# Substitutions in an antibody Fv against a Stentor ubiquitin-like domain

The target is a UBL3-like ubiquitin domain-containing protein from Stentor coeruleus.

Target sequence: MISLNFIFPNTDQRIVKKYKSTDKIYQIKESLLSNLPSNINKNTIDYMRFFSMGKELSDSKTLSAYPLPDPSHPMPIHVHLLYLQTARVTPMCCDLCYIL

Starting Fv, with heavy (H:) and light (L:) chains each numbered sequentially: VH: DVQLQESGPGLVKPSQSLSLTCTVTGYSSISGSIQNWIRQFPGNKLEWMGYISLSGNTYYNPSLKSRISITRDTSKNQFFLQLNSVTTEDTATYYCAIIFDSSVYWGQGTLVTVSA VL: DIVLTQSPTIMSVSPGEKVTLTCSASSSGSSGSMYWYQQKPGSSPKVWIYSTSKLISGVPARFSGSGSGTSYSLTISSMEAEDAASYFCLQRYYRLATFGGGTKLELK

Structure prediction before any mutation:
Amino acid sequence: MISLNFIFPNTDQRIVKKYKSTDKIYQIKESLLSNLPSNINKNTIDYMRFFSMGKELSDSKTLSAYPLPDPSHPMPIHVHLLYLQTARVTPMCCDLCYIL
Amino acid sequence: DVQLQESGPGLVKPSQSLSLTCTVTGYSSISGSIQNWIRQFPGNKLEWMGYISLSGNTYYNPSLKSRISITRDTSKNQFFLQLNSVTTEDTATYYCAIIFDSSVYWGQGTLVTVSA
Amino acid sequence: DIVLTQSPTIMSVSPGEKVTLTCSASSSGSSGSMYWYQQKPGSSPKVWIYSTSKLISGVPARFSGSGSGTSYSLTISSMEAEDAASYFCLQRYYRLATFGGGTKLELK
Repeated sequence: MISLNFIFPNTDQRIVKKYKSTDKIYQIKESLLSNLPSNINKNTIDYMRFFSMGKELSDSKTLSAYPLPDPSHPMPIHVHLLYLQTARVTPMCCDLCYIL
Repeated sequence: DVQLQESGPGLVKPSQSLSLTCTVTGYSSISGSIQNWIRQFPGNKLEWMGYISLSGNTYYNPSLKSRISITRDTSKNQFFLQLNSVTTEDTATYYCAIIFDSSVYWGQGTLVTVSA
Repeated sequence: DIVLTQSPTIMSVSPGEKVTLTCSASSSGSSGSMYWYQQKPGSSPKVWIYSTSKLISGVPARFSGSGSGTSYSLTISSMEAEDAASYFCLQRYYRLATFGGGTKLELK
């Protein structure tokens, strides 16, 4: 079991959860959607990206593909949420420009 | 390697419903992706029809809103298009597409002809 | 609603010539960005350029994209036979994605 610390750019709330090293990143995203910070409305989220140590985590890879140098601390996961409803606002939106 | 395949009847009569299935292979669940339907008319015009967001909510092109339903079955790794009350103007090649791993994957397309 | 206008519908270009395809929007998209798709006969459309100017991996460097507001273009610095295809622009406004009508690029 590996502890992840989910960090959201627009709130001080942190979520720490444990996952198997064999869990795929997209499965972890599904789990996080059920456990979002209280000020985030999951119904408005169109897409989600994970970043750690300056790199985007690939949805198809397992958590073990991203080793944490210090296993005594939760691995930091920076969560970027895409909200297509917020048109004309330039969020710190990632490469999700691939929608279609 | 993610692959998408559209399936369903190639011929539909006017006033009936068009139903298509997109089957996704190459990973274990579509619930981590965005599922889309797009169609291409004779003459090559493309129309985005709608999508299912990561959170499972559906959003439709306003031009289709009263006639369209997009659903999914994550246990079968499939998602579906239903278009009601079709006319000959709905004759098109229908594509499914997903956004997964910050990439877009398209099916090969299936021609649906609406004719009496 | 956003309408994307691409003209001409067909463009014939000799090998080695510079190509400029244009896409005009009736109003600015929600992200201020334009997307371009390439489609060859018998194939599904492929994302070619995203975020106005960024090339999809594997797209030849002779392609470029530019624009802002309501005026965008795709440029090929030197036409090659493999570039003959239909090109579609796409822009989003809120959750609505709209394609342009397309330009068929032919080799003379």

Every structure and binding outcome here comes from prediction, and none has been measured.

## 1. L:Tyr94→Gly

For this binder, L:Tyr94→Gly is predicted to help binding. In CDR-L3, the tyrosine lies against Gln85 of the target (target residues carry no prefix), whereas glycine only grazes Leu84 and Gln85. The contacts do not explain the gain, though glycine's backbone freedom may help this loop settle. The mutant replaces the starting design as the incumbent, the best design so far.

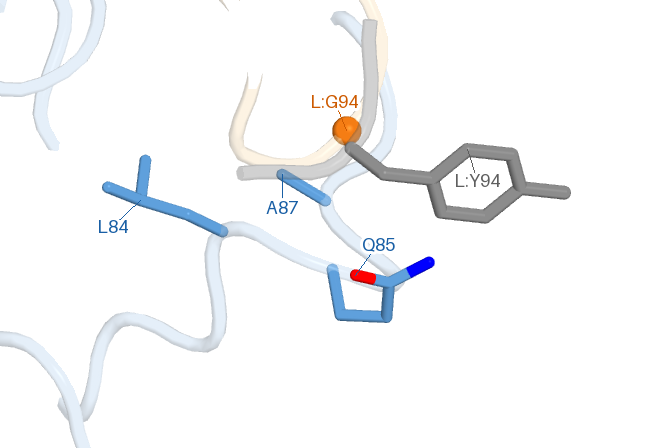
L:Tyr94→Gly beside Leu84, Gln85 and Ala87, with the old side chain in gray, the new residue in orange and target residues in blue. In every panel, a dashed line is a polar contact in that particular model; the text goes by what most predictions agree on, which may be fewer bonds.

## 2. H:Leu54→Ile and H:Asn57→Ser

Provided H:Leu54→Ile and H:Asn57→Ser are both present, the binder's hold on the target is expected to tighten. Both sit in CDR-H2. Leucine packs against Leu33, Tyr47 and Met48; isoleucine keeps the first two, trades Met48 for Asp46, and preserves the backbone-to-backbone hydrogen bond with Asp46. Serine, like asparagine, hydrogen-bonds to the Asn43 backbone. Elsewhere, L:Leu90 takes over from L:Arg92 against Leu100.

Isoleucine's β-branching may suit a backbone paired with a target strand, but neither substitution is tested alone, so the credit is shared. Both enter the incumbent.

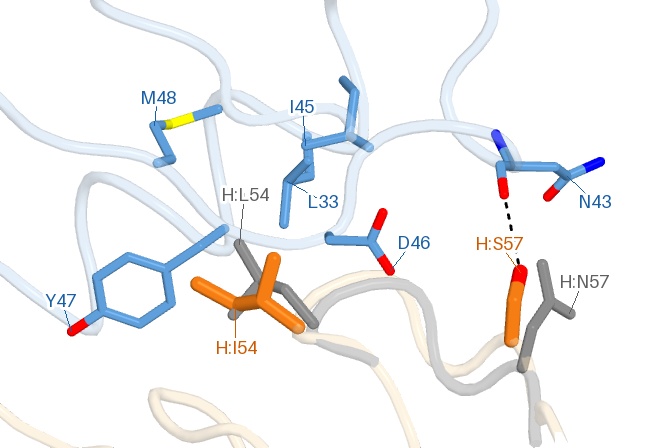
H:Leu54→Ile and H:Asn57→Ser with Leu33, Asn43 and the target stretch from Ile45 to Met48.

## 3. L:Tyr35→Val

The binder bearing L:Tyr35→Val is predicted to engage the target about as tightly as the incumbent does. This CDR-L1 tyrosine only brushes Cys97 and Tyr98 in the target's tail, while valine packs against Ile99. L:Val47 also reaches Ile99, L:Tyr37 hydrogen-bonds to its backbone, and L:Tyr50 meets Leu96. However, H:Ile99 loses its contact with the target's Ile99. The tail seems to change partners without a net benefit, and the incumbent stays.

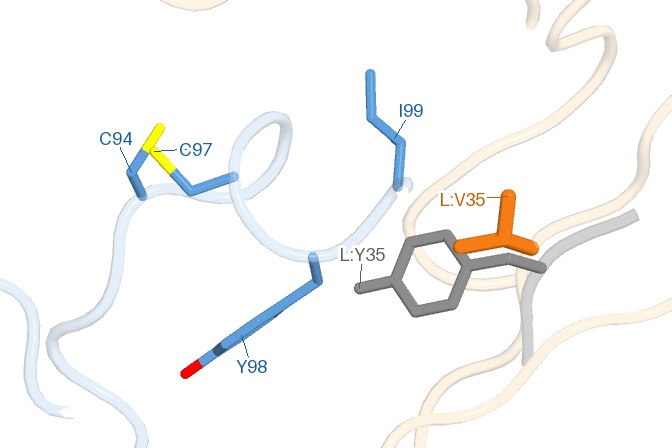
L:Tyr35→Val near Cys94, Cys97, Tyr98 and Ile99 of the target.

## 4. L:Ile56→Val

For the L:Ile56→Val mutant, the computed affinity holds roughly steady. The CDR-L2 isoleucine rests on Tyr98, and valine, one carbon shorter, makes no lasting target contact. Packing shifts elsewhere too, appearing at Asp46 and Leu96 while contacts with Tyr26, Ile99 and Leu100 drop away. The Tyr98 contact looks dispensable or easily offset. The substitution is not kept.

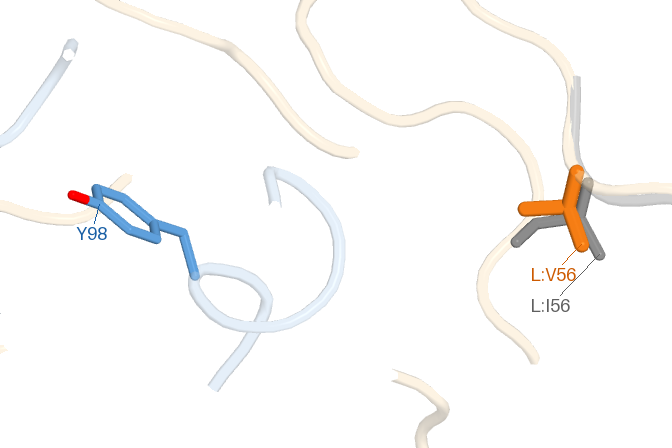
L:Ile56→Val next to the target's Tyr98.

## 5. H:Ile99→Glu

Carrying H:Ile99→Glu, the binder falls far short of the incumbent in predicted binding. The CDR-H3 isoleucine packs against the target's own Ile99, in the hydrophobic tail. The mutant yields no reliable bound structure, so its contacts are unknown. A plausible cause is the cost of stripping water from a carboxylate in nonpolar surroundings. Isoleucine stays.

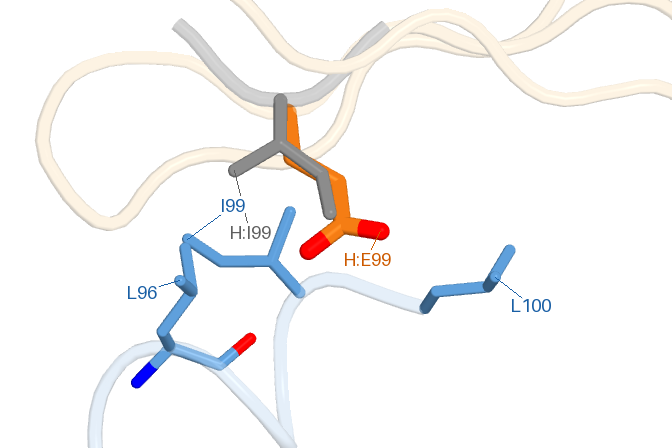
H:Ile99→Glu laid onto the incumbent's pose, with the target's Leu96, Ile99 and Leu100.

## 6. H:Gly32→Glu

The H:Gly32→Glu mutant is predicted to lose much of its affinity for the target. This CDR-H1 glycine lies at the margins of Tyr26, Tyr47 and Asp59, and with glutamate the complex cannot be modelled with confidence. The long acidic side chain would probably sit between aromatic rings and close to another negative charge, Asp59. The incumbent is unchanged.

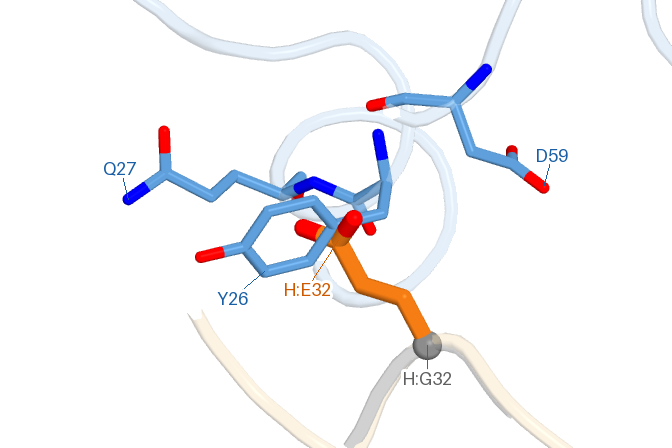
H:Gly32→Glu superposed on the incumbent's pose, near Tyr26, Gln27 and Asp59.

## 7. H:Ser31→Met

For this binder, H:Ser31→Met is predicted to be roughly binding-neutral. In the incumbent, this CDR-H1 serine makes only glancing contact with Tyr26 and Glu30 on the target helix. Methionine packs against both, and H:Ile34 picks up Asp46. The extra contact may be offset by the cost of ordering a flexible side chain. Serine is retained.

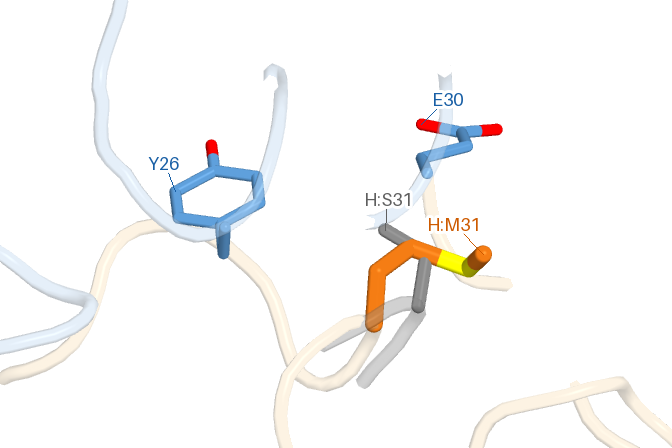
H:Ser31→Met facing Tyr26 and Glu30.

## 8. H:Phe100→Thr

With H:Phe100→Thr present, the binder's hold on the target is expected to loosen greatly. The CDR-H3 phenylalanine spans Tyr26, Asp59 and Ser60, whereas the threonine mutant has no dependable pose. In this incumbent, the ring may supply nonpolar cover for Tyr26 that a small polar residue cannot replace. Phenylalanine stays.

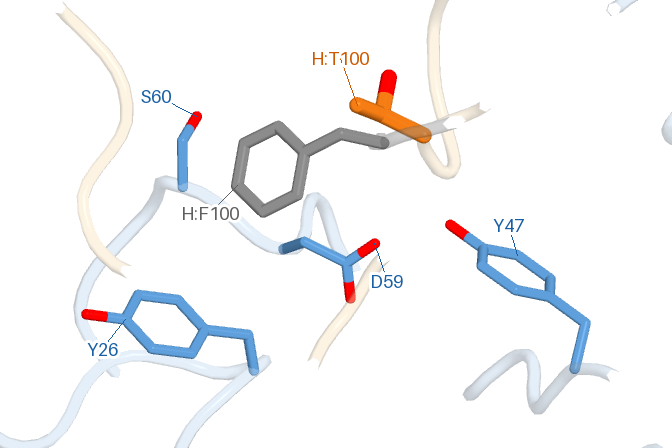
H:Phe100→Thr placed on the incumbent's pose, with Tyr26, Tyr47, Asp59 and Ser60.

## 9. H:Ser55→Glu and L:Arg92→Asp

The binder bearing H:Ser55→Glu and L:Arg92→Asp is predicted to engage the target far less tightly than the incumbent does. The CDR-H2 serine packs against Lys42 and hydrogen-bonds to the backbones of Lys42 and Ile45, while the CDR-L3 arginine lies on Leu84. No trustworthy complex emerges for the mutant.

Glutamate may crowd the target backbone, and the pair makes the binder more negative around Asp46, which could repel it. Either substitution, or both, could be responsible. Neither is kept.

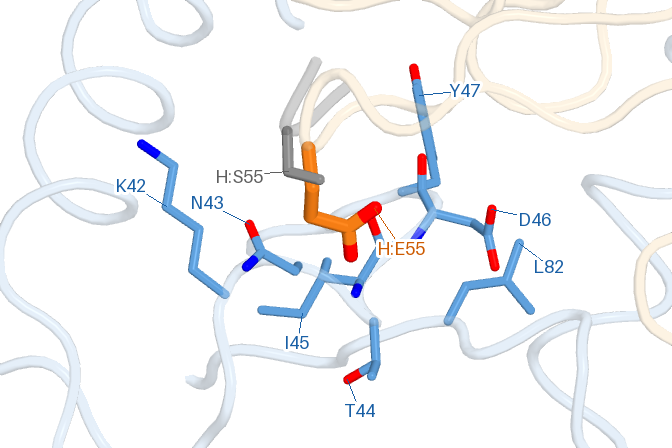
H:Ser55→Glu overlaid on the incumbent's pose, with target residues Lys42 to Tyr47 and Leu82.

## 10. H:Gly32→Val

The H:Gly32→Val mutant shows improved affinity in the prediction. Where glycine only skims the target, valine packs against Tyr26 and Lys29. H:Ser31, H:Ile34 and H:Ile54 gain packing on Glu30, Asp46 and Ile45, respectively. Meanwhile H:Phe100 lets go of Tyr26 and Ser60, and H:Asp101 stops packing on Asp59.

Set beside mutant 6, this suggests that the site has room for a side chain but prefers a compact, nonpolar one. This mutant becomes the incumbent.

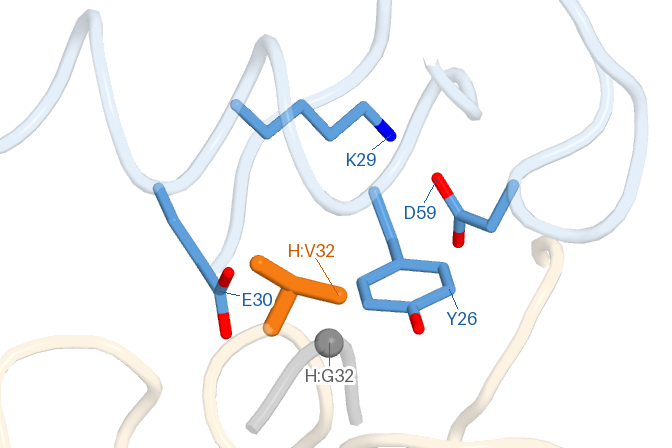
H:Gly32→Val with Tyr26, Lys29, Glu30 and Asp59.

## 11. H:Phe100→Met and L:Gly94→Tyr

Carrying H:Phe100→Met and L:Gly94→Tyr, the binder roughly matches the incumbent in predicted binding. Phenylalanine now packs only on Asp59, and methionine just grazes Tyr47 and Asp59. The restored tyrosine lies along Gln85, Thr86 and Ala87, where glycine makes only faint contact with Leu84 and Gln85. H:Asp101 swaps a backbone hydrogen bond to Asp59 for packing, and L:Arg95 loses its bond to the Thr44 backbone.

The two substitutions could each be neutral, or they could cancel. Neither is carried forward.

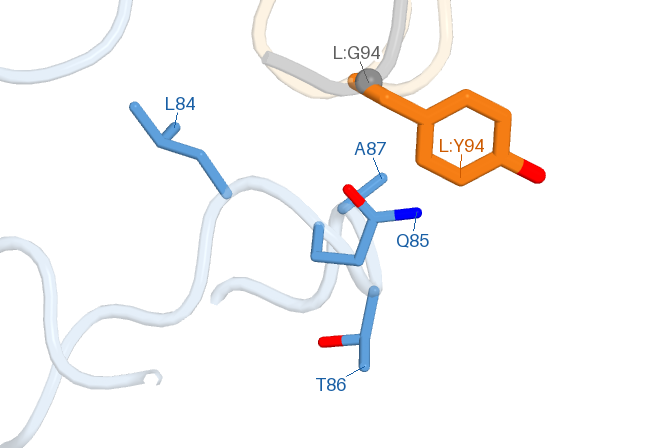
L:Gly94→Tyr alongside Leu84, Gln85, Thr86 and Ala87.

## 12. H:Ser55→Ala

The H:Ser55→Ala mutant is expected to keep about the incumbent's affinity. Serine here hydrogen-bonds to the backbones of Lys42, Asn43 and Ile45 and packs on the first two. Alanine retains only the Lys42 packing. The hydroxyl's bonds may be worth little more than those it would make with water. Their loss alone is therefore an unlikely explanation for mutant 9, leaving size, charge or the light-chain substitution as candidates. Serine stays.

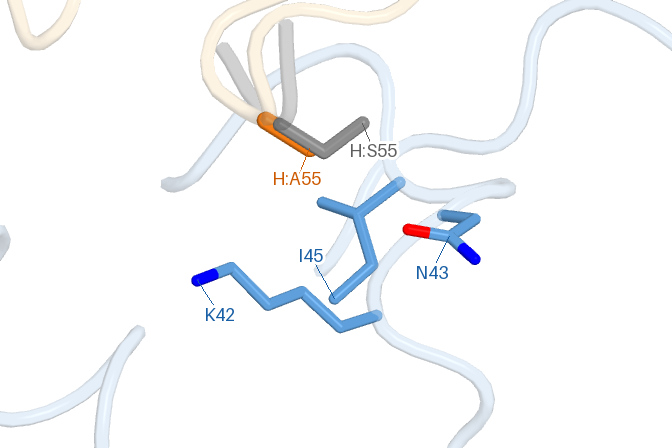
H:Ser55→Ala beside Lys42, Asn43 and Ile45.

## 13. H:Phe100→Met

For this binder, H:Phe100→Met alone is predicted to make little difference to binding. Phenylalanine's packing on Asp59 again gives way to light contact with Tyr47 and Asp59. H:Asp101 makes the same swap as in mutant 11, and H:Tyr27 reaches Ser60.

Since methionine is about neutral by itself, the tyrosine in mutant 11 is probably about neutral too. The earlier advantage of L:Gly94 may thus depend on the surrounding sequence. The incumbent stands.

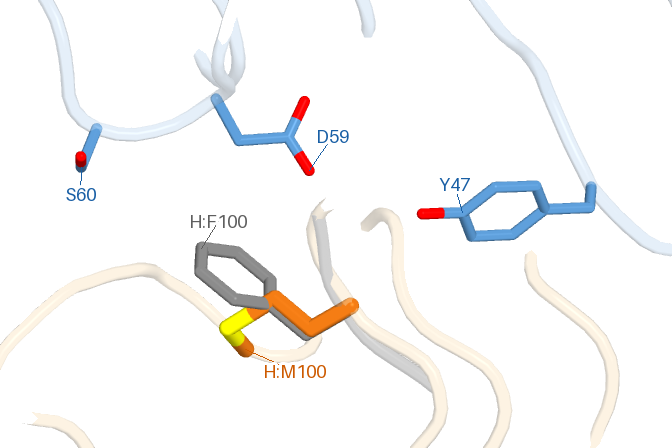
H:Phe100→Met near Tyr47, Asp59 and Ser60.

## 14. H:Phe100→Val

Provided H:Phe100→Val is present, the binder's modelled grip stays about the same. Valine gives up the Asp59 packing and only brushes Tyr47. H:Asp101 loses its backbone hydrogen bond to Asp59, but H:Tyr27 bonds to that residue and H:Val32 packs on it. L:Tyr35 also bonds to the Cys97 backbone.

Valine is close in shape to the threonine of mutant 8, so why do they differ? Polarity may matter, but so may context: H:Val32 now covers Tyr26, which could make the ring expendable. These mutants cannot separate the two explanations. Phenylalanine is retained.

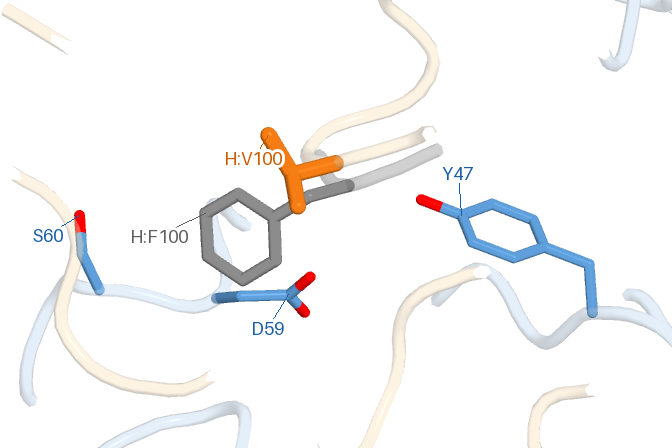
H:Phe100→Val with Tyr47, Asp59 and Ser60.

## 15. H:Ile99→Thr

The binder bearing H:Ile99→Thr is computed to engage the target about as tightly as the incumbent does. Isoleucine now packs against Tyr47 and Leu100. Threonine keeps Tyr47 but loses Leu100, while H:Tyr27 gains Ser60. A neutral, β-branched residue is tolerated, which suggests that glutamate's charge or length causes the loss in mutant 5, although the backgrounds differ. The incumbent is unchanged.

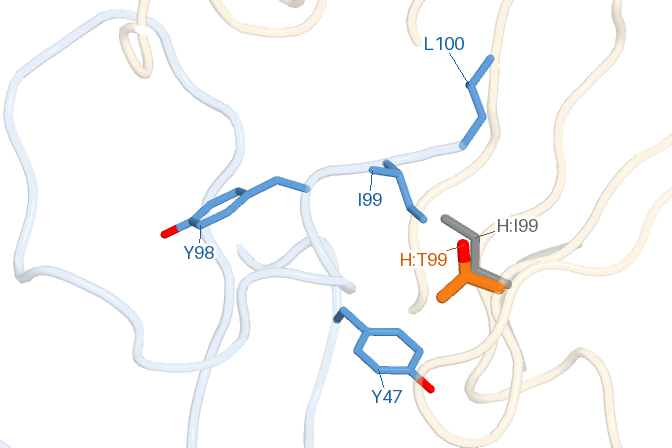
H:Ile99→Thr with the target's Tyr47, Tyr98, Ile99 and Leu100.

## The final design and what the target favors

The best design is mutant 10, which combines L:Tyr94→Gly, H:Leu54→Ile, H:Asn57→Ser and H:Gly32→Val. Its interface is modelled with confidence, and it is predicted to bind far better than the starting Fv.

Final sequence: VH: DVQLQESGPGLVKPSQSLSLTCTVTGYSSISVSIQNWIRQFPGNKLEWMGYISISGSTYYNPSLKSRISITRDTSKNQFFLQLNSVTTEDTATYYCAIIFDSSVYWGQGTLVTVSA VL: DIVLTQSPTIMSVSPGEKVTLTCSASSSGSSGSMYWYQQKPGSSPKVWIYSTSKLISGVPARFSGSGSGTSYSLTISSMEAEDAASYFCLQRYGRLATFGGGTKLELK

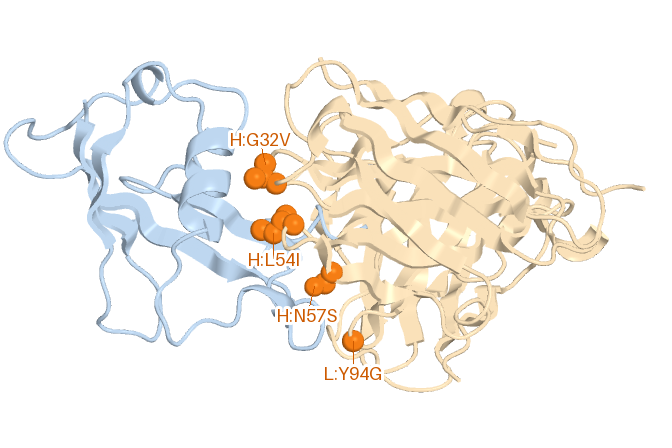
The whole final complex, with the target in pale blue, the binder in pale orange and the side chains that differ from the start as orange spheres.

The predictions favor an interface centered on the target strand at Asp46 and Tyr47. H:Ile54 pairs its backbone with Asp46 and packs from Leu33 across to Met48. Asp46 also takes a hydrogen bond from H:Tyr51 and a salt bridge from L:Arg95. Tyr47 is flanked by H:Ile34 and H:Ile99 and bonds to the backbones of H:Asp101 and H:Ser102, which also make polar contacts with Ser58 and Glu56, respectively. Of these binder positions, only H:54 and H:99 are varied, so the others' importance is inferred from the structure.

Around this core, the predictions favor a compact hydrophobic residue at H:32 against Tyr26 and Lys29, isoleucine at H:54 together with serine at H:57, and a small residue at H:55. H:99 accepts isoleucine or threonine, and with H:Val32 present, H:100 accepts phenylalanine, methionine or valine. Extra packing from H:31, L:35 or L:94 brings no clear predicted gain.

The changes to avoid are glutamate at H:32 or H:99, the acidic pair at H:55 and L:92, and threonine at H:100, at least while H:32 is glycine. Every mutant that adds an acidic residue is predicted to bind far worse.